Researcher: The target is a DUF1203 domain-containing protein, possibly a single domain of it: MSTIRFIAMPTTLARHYQAGGPDANGQTPESQISDGDGVPCRHCLQNVKAGDKYLILSHRPFPAPQPYAETGPIFLHADECERYGETAEMPEMFRESRDYILRGYSCQDRIVYGTGGVIKTDDILDRAEELLKRDDVAYVHMRSARNNCFQCRIELP

The starting design is an 84-residue minibinder: QDLEKLTPKEFLELVEKSGKFTFDVKEAADPGKPDFAIKFKDKEGDEWVLISKDGKPALAPKEAASYFDPKNVKQYLKFAKKVL

The predicted pose of the binder on its target:
């Protein structure tokens, strides 16, 4: 049976930021020490442990600027970490919130209206699968429900 | 190699000679023009772009290339040096 995949930031992009490459606002990522309180890395999809260094940066998870190419803040390990595997298993750190925003996008990277919503964490797999069955949805973005921070991309295999 | 001193054509030749990328996009680009973008894939299938603005070329992952500002070319080249 075909299953959805949770897709983290590509390693090459993570290494660009970790090397001090400019973010979506043309700025060097900021660096801080984690206190262990809710610092989700977009590359490994795990929280940055207390005492470890992380980056704060502006990220555009789309290939080009255009009206639907939402840009916003994310966290990333400052030191190299391993990319989360492309699996149907939801990363454990996402279970720390009761809900998330899911939103479907077309192959032209535009919002497919009618697909967006705040979805209970326990319903994410089913909702993403339902959205990805639509002919007009090429992928789904998952975002934090309170602060709208991009988390990861969800696709069919 | 001092990537900052390469012309856009020389940079493109270096990328092609590296053997680490394959041509991914058929969109026409002329590296003799001051502004262009040429898309590649690496061995892992991740997309990269050789982008030039105001005659200042850089090679970066596609999302980062979409941010490119020629004022930041030195910062962009730090990672490209590690790959090439």
């Amino acid at each position: 049976m075909s299953t959805i995949r949770f897709i983290a930031m590509p390693t090459t992009l993570a290494r660009h930021y970790q090397a001090g490459g400019p973010d979506a606002n043309g700025q060097t990522p900021e660096s801080q020490i984690s206190d262990g309180d809710g610092v989700p890395c977009r590359h490994c999809l795990q929280n940055v442990k207390a005492g470890d260094k992380y980056l704060i940066l502006s990220h555009r998870p789309f290939p080009a600027p255009q009206p639907y190419a939402e840009t916003g803040p994310i966290f990333l390990h400052a030191d190299e970490c391993e990319r989360y595997g492309e699996t149907a298993e939801m990363p454990e750190m996402f279970r720390e919130s009761r809900d998330y925003i899911l939103r479907g996008y077309s192959c032209q990277d535009r919002i497919v209206y009618g697909t967006g919503g705040v979805i209970k964490t326990d319903d994410i797999l089913d909702r993403a699968e339902e959205l990805l069955k639509r002919d007009d949805v090429a992928y789904v973005h998952m975002r934090s429900a309170r602060n709208n921070c991009f988390q990861c991309r969800i696709e069919l295999p | 190699q001092d990537l900052e001193k390469l012309t856009p054509k020389e940079f493109l030749e270096l990328v092609e000679k590296s053997g680490k990328f394959t041509f991914d996009v058929k969109e026409a680009a002329d590296p003799g023009k001051p502004d262009f973008a040429i898309k590649f894939k690496d061995k892992e299938g991740d997309e990269w772009v050789l982008i030039s603005k105001d005659g200042k070329p850089a090679l970066a992952p596609k999302e980062a290339a979409s941010y490119f500002d020629p004022k930041n070319v030195k910062q962009y080249l730090k990672f490209a040096k590690k790959v090439l």

Where do they meet?

Modeller: The target offers a helical face with T12, L13, R15, H16, Y17 and A19, and loops that include P22, D23, A24 and R60. The binder covers these mainly with helices 2 and 3. Every structure and effect here is a computed prediction, with nothing measured in a lab.

Researcher: What does Y76→E in the binder's helix 3 do?

Modeller: Predicted affinity falls. Tyrosine rests against target H16 and P22, whereas glutamate hydrogen-bonds to H16 and leaves P22. Contacts elsewhere shift too, with binder S66 losing its backbone hydrogen bond to target R60. The new bonds may not repay the cost of bringing a charge into the interface.

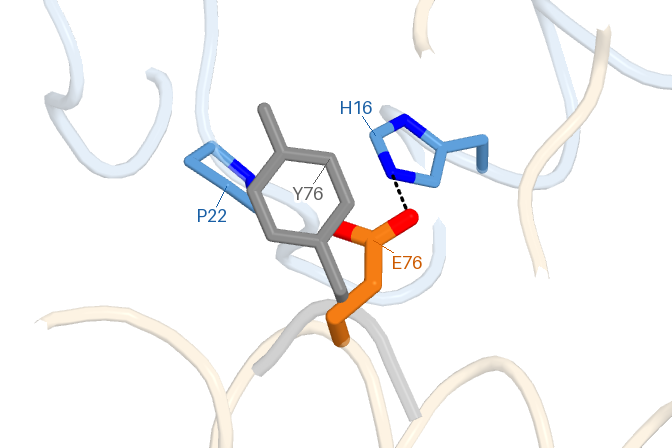
Y76→E beside target H16 and P22, with the old side chain gray, the new one orange and target residues blue. Only one of the repeated predictions is pictured each time, with dashes for its possible hydrogen bonds; the text follows the consensus of the predictions, so the two can differ.

Researcher: And D42→R/W48→L/E63→D/F79→Y?

Modeller: That is a far poorer predicted binder, with no reliable placement on the target. In the starting design, D42 grazes target T12, W48 lies against it, E63 meets target L13, and F79 covers target T12, R15 and H16. All four substitutions disturb the grip on one helix, but none can be singled out.

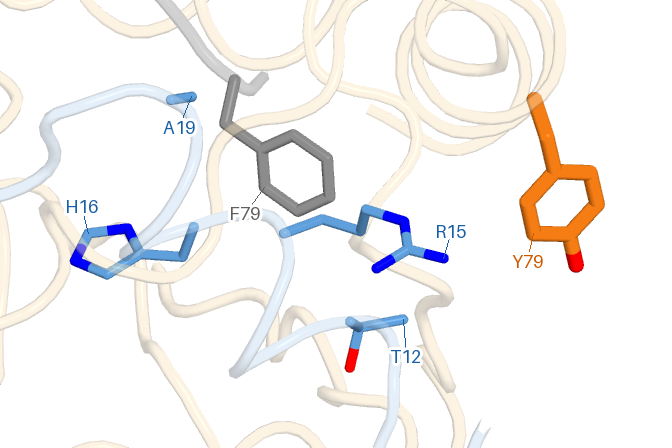
F79→Y laid onto the earlier design's pose, with target T12, R15, H16 and A19.

Researcher: How about K62→E/S66→N/Y67→R/N72→E, in helix 2 and the following loop?

Modeller: Predicted affinity falls steeply, and the pose becomes uncertain. Originally, K62 touches target P63, S66 hydrogen-bonds to target R60, Y67 bonds to target Y17, H59 and the R60 backbone, and N72 holds target P22 and G26. An arginine near target R60 could be repelled, though the other substitutions may matter as much.

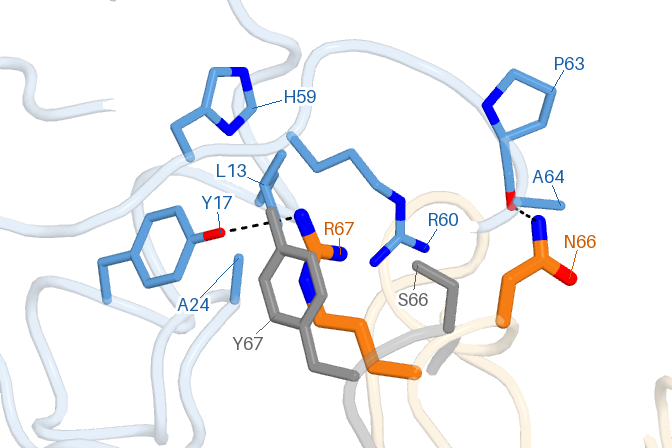
Y67→R and S66→N near target Y17, H59, R60 and P63.

Researcher: What happens with F11→L/Y67→N/Y76→S/K82→Q?

Modeller: Predicted affinity rises, and this becomes the current lead. N67 trades tyrosine's broad contacts for hydrogen bonds to target R60 and the backbone of target P22 and D23. An amide both donates and accepts hydrogen bonds, which plausibly suits that loop. S76 only brushes target P22, L11 makes no steady contact, and position 82 stays marginal. Binder S66, Q75 and K78 gain contacts, while W48, P61 and the S66 backbone lose some, so the credit belongs to the set.

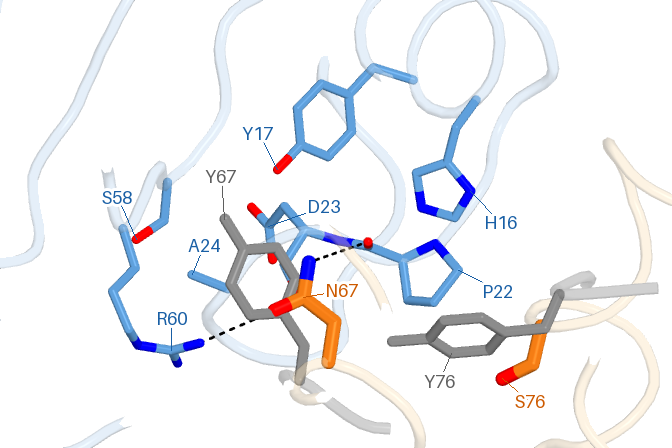
Y67→N and Y76→S among target H16, Y17, P22, D23 and R60.

Researcher: On that lead, what about G32→S/K39→G/F68→V/K78→N?

Modeller: It is a better predicted binder, and all four carry forward. Only position 78, in helix 3, touches the target steadily. Lysine leans on target G20, while asparagine sits against target A19 and hydrogen-bonds to its backbone. That bond may help, but the other three could act through the binder's shape. Binder N72 and S76 also settle against target P22 as Q75 withdraws.

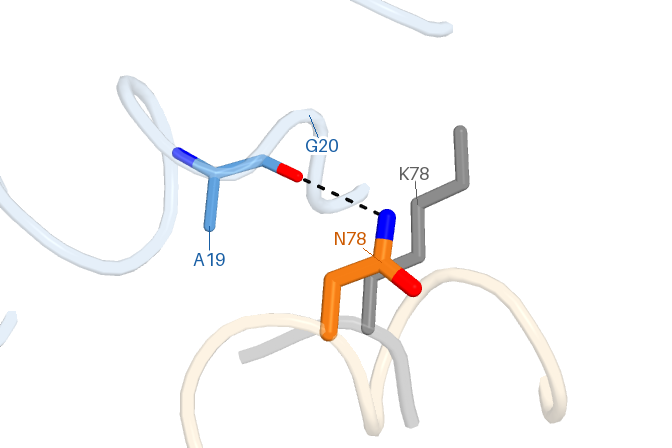
K78→N beside target A19 and G20.

Researcher: What does N67→A do alone?

Modeller: Predicted affinity falls sharply, leaving no dependable pose. In the current lead, N67 hydrogen-bonds to target Y17, R60 and the P22 backbone. Alanine's methyl group cannot make those bonds, which suggests they anchor helix 2.

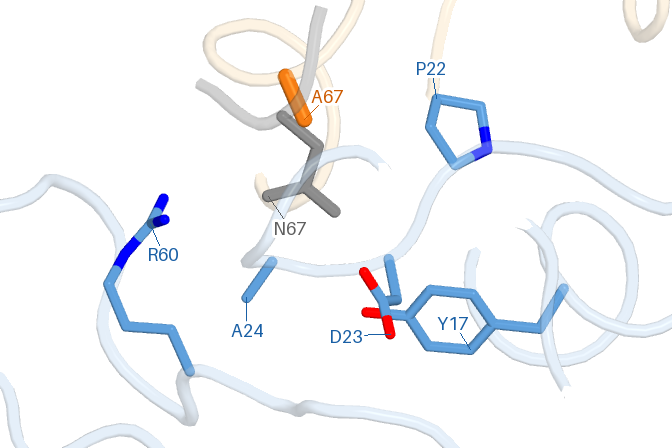
N67→A with target Y17, P22, D23, A24 and R60.

Researcher: And D42→A, in strand 1?

Modeller: This design is a much poorer predicted binder and cannot be placed with confidence. D42 hardly reaches target T12, so its contacts don't explain the result. It might support the binder's own structure.

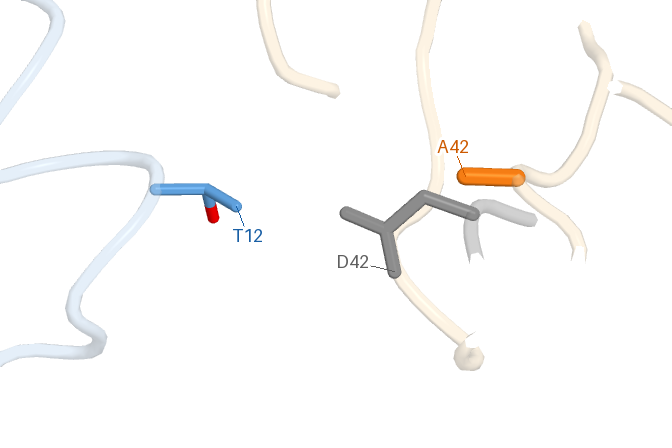
D42→A near target T12.

Researcher: How does A64→V in helix 2 fare?

Modeller: There is a large fall in predicted affinity. The binder's alanine fits against target H16, and with valine no clear pose emerges. The space is probably too tight for a branched side chain, and valine also suits helices less well.

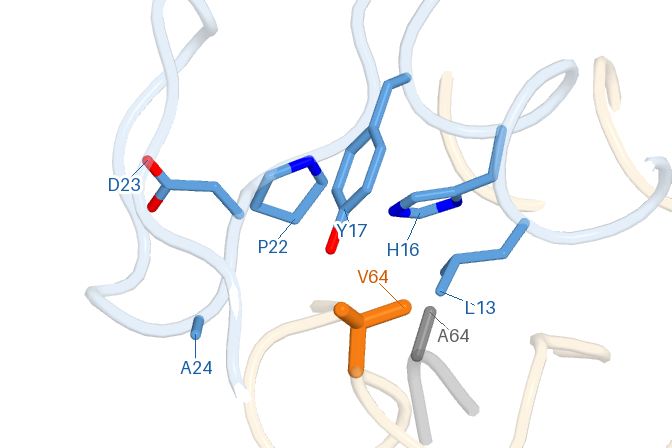
Binder A64→V facing target L13, H16, Y17 and P22.

Researcher: What about N67→S?

Modeller: It makes a far poorer predicted binder, without a settled pose. Serine is polar, but likely too short to bridge target Y17, R60 and the P22 backbone as asparagine does.

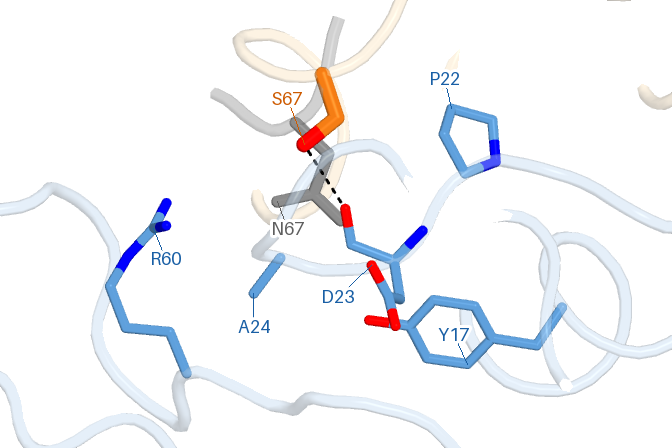
N67→S with target Y17, P22, D23, A24 and R60.

Researcher: And E63→P/N67→D/Q75→K/F79→Q?

Modeller: Predicted affinity falls a long way, and the new contacts are unresolved. Aspartate lacks the donor that N67 offers the target's P22 backbone. Glutamine removes the ring covering target T12, R15 and H16, and proline could distort helix 2 beside target L13. Q75 only skims the target loop. Any of these might contribute.

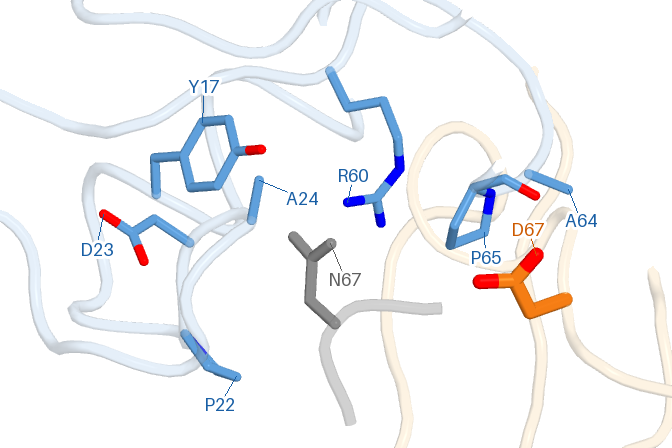
N67→D laid onto the earlier design's pose, near target Y17, P22, D23 and R60.

Researcher: What comes of S66→A/N67→Y/V73→T/Q82→K?

Modeller: A much poorer predicted binder. A66 loses serine's hydrogen bond to target R60 and its contact with target P65. Y67 lies against target Y17, P22, D23 and A24 but makes none of asparagine's hydrogen bonds. Binder positions 73 and 82 have little or no contact either way. Losing polar links at both 66 and 67 is a plausible cause, though neither is isolated.

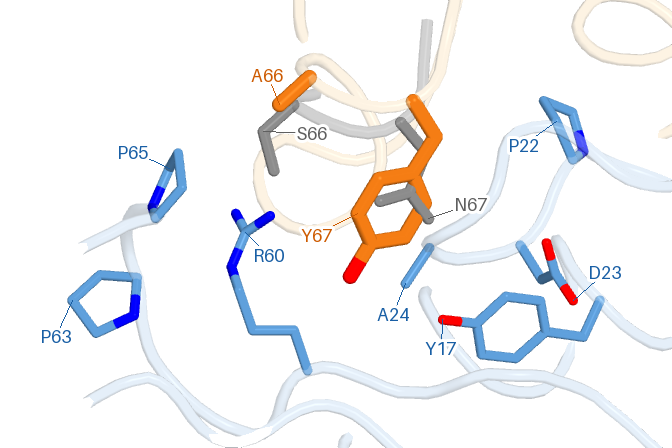
N67→Y and S66→A near target Y17, P22, D23, R60 and P65.

Researcher: What does A60→V in the binder's strand 3 do?

Modeller: Predicted affinity rises, making this the current lead. Alanine scarcely reaches target H16, while valine rests against it. This is the only substitution, so it earns the credit, probably for filling spare room beside the histidine ring. The same substitution at binder position 64 has the opposite effect, so the room around target H16 appears uneven.

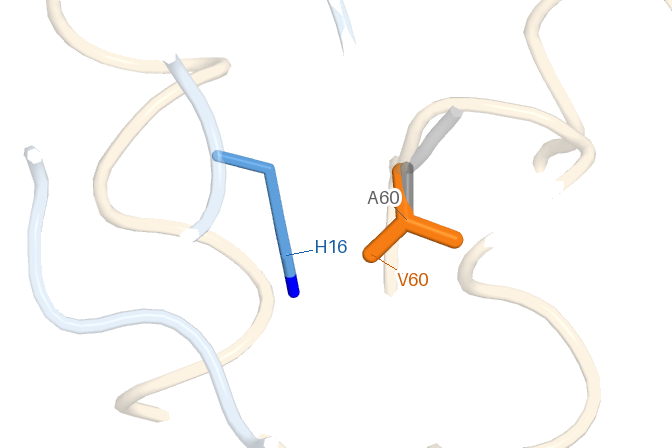
A60→V beside target H16.

Researcher: How about T7→S/D46→N/N67→Y/D69→T?

Modeller: Predicted affinity is about unchanged, and the current lead stays. Binder position 46 touches target T12 with either side chain, and loop positions 7 and 69 have no steady contact. Here Y67 hydrogen-bonds to target Y17 and the R60 backbone while contacting target D23 and A24. Tyrosine thus seems workable when it makes hydrogen bonds, as in this design with binder S66 and V60.

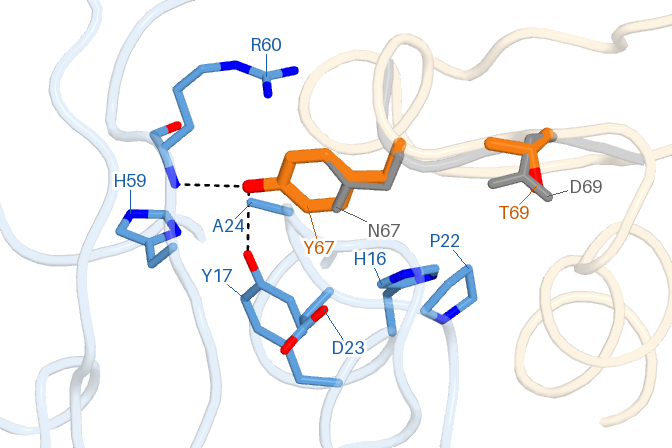
N67→Y and D69→T with target Y17, D23, A24, H59 and R60.

Researcher: And A64→L/N67→S/F79→K/Q82→S?

Modeller: Predicted affinity falls heavily, with no trustworthy pose. N67→S is already damaging alone in an earlier lead. Leucine may also crowd target H16, and lysine replaces F79's ring with a positive charge near target R15. Q82 has little contact to lose.

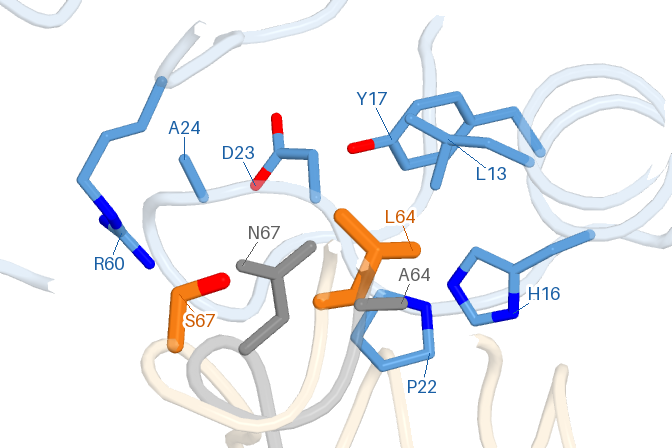
Binder N67→S and A64→L laid onto the earlier design's pose, near target H16, Y17, P22 and R60.

Researcher: What about N72→D, in the loop before helix 3?

Modeller: It is a poorer predicted binder. Asparagine rests on target P22, whereas aspartate makes no lasting contact, perhaps because its charge favors water. Binder N67 and Q75 pick up contact with that proline, apparently without making up the loss.

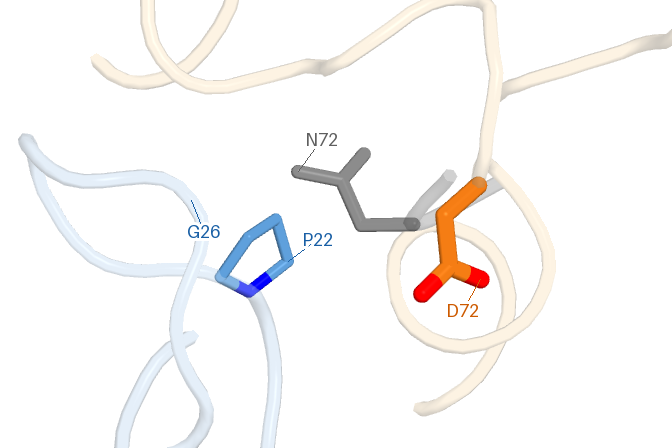
N72→D near target P22 and G26.

Researcher: Which design is best overall?

Modeller: The one combining F11→L/Y67→N/Y76→S/K82→Q, G32→S/K39→G/F68→V/K78→N and A60→V. It is a far better predicted binder than the start, and its interface is modelled with confidence: QDLEKLTPKELLELVEKSGKFTFDVKEAADPSKPDFAIGFKDKEGDEWVLISKDGKPALVPKEAASNVDPKNVKQSLNFAKQVL

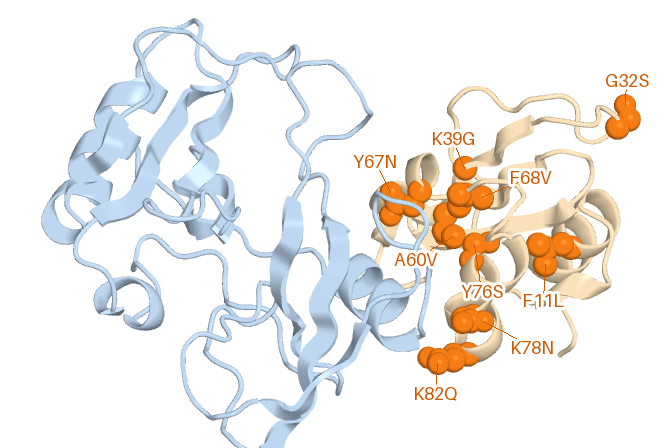
The whole final complex, with the target pale blue, the binder pale orange and side chains that differ from the start as orange spheres.

Researcher: So what does this target want from a binder?

Modeller: The predictions favor closely fitted nonpolar side chains around target H16: valine at binder position 60, a small alanine at 64, and P61 and F79 extending the patch to target T12. Toward the target's loops they favor neutral polar groups. Binder N67 links target Y17, R60 and the P22 and D23 backbone, with tyrosine workable in some settings. Binder S66 bonds to target R60, N72 rests on target P22, and N78 bonds to the target's A19 backbone. The evidence for binder positions 66, 78 and 79 comes only from combined substitutions, and for 61 only from contacts.

On the binder, the predictions argue against alanine or serine at 67, extra bulk at 64, and a negative charge at 72 or 76. They also favor keeping D42, despite how little it touches the target.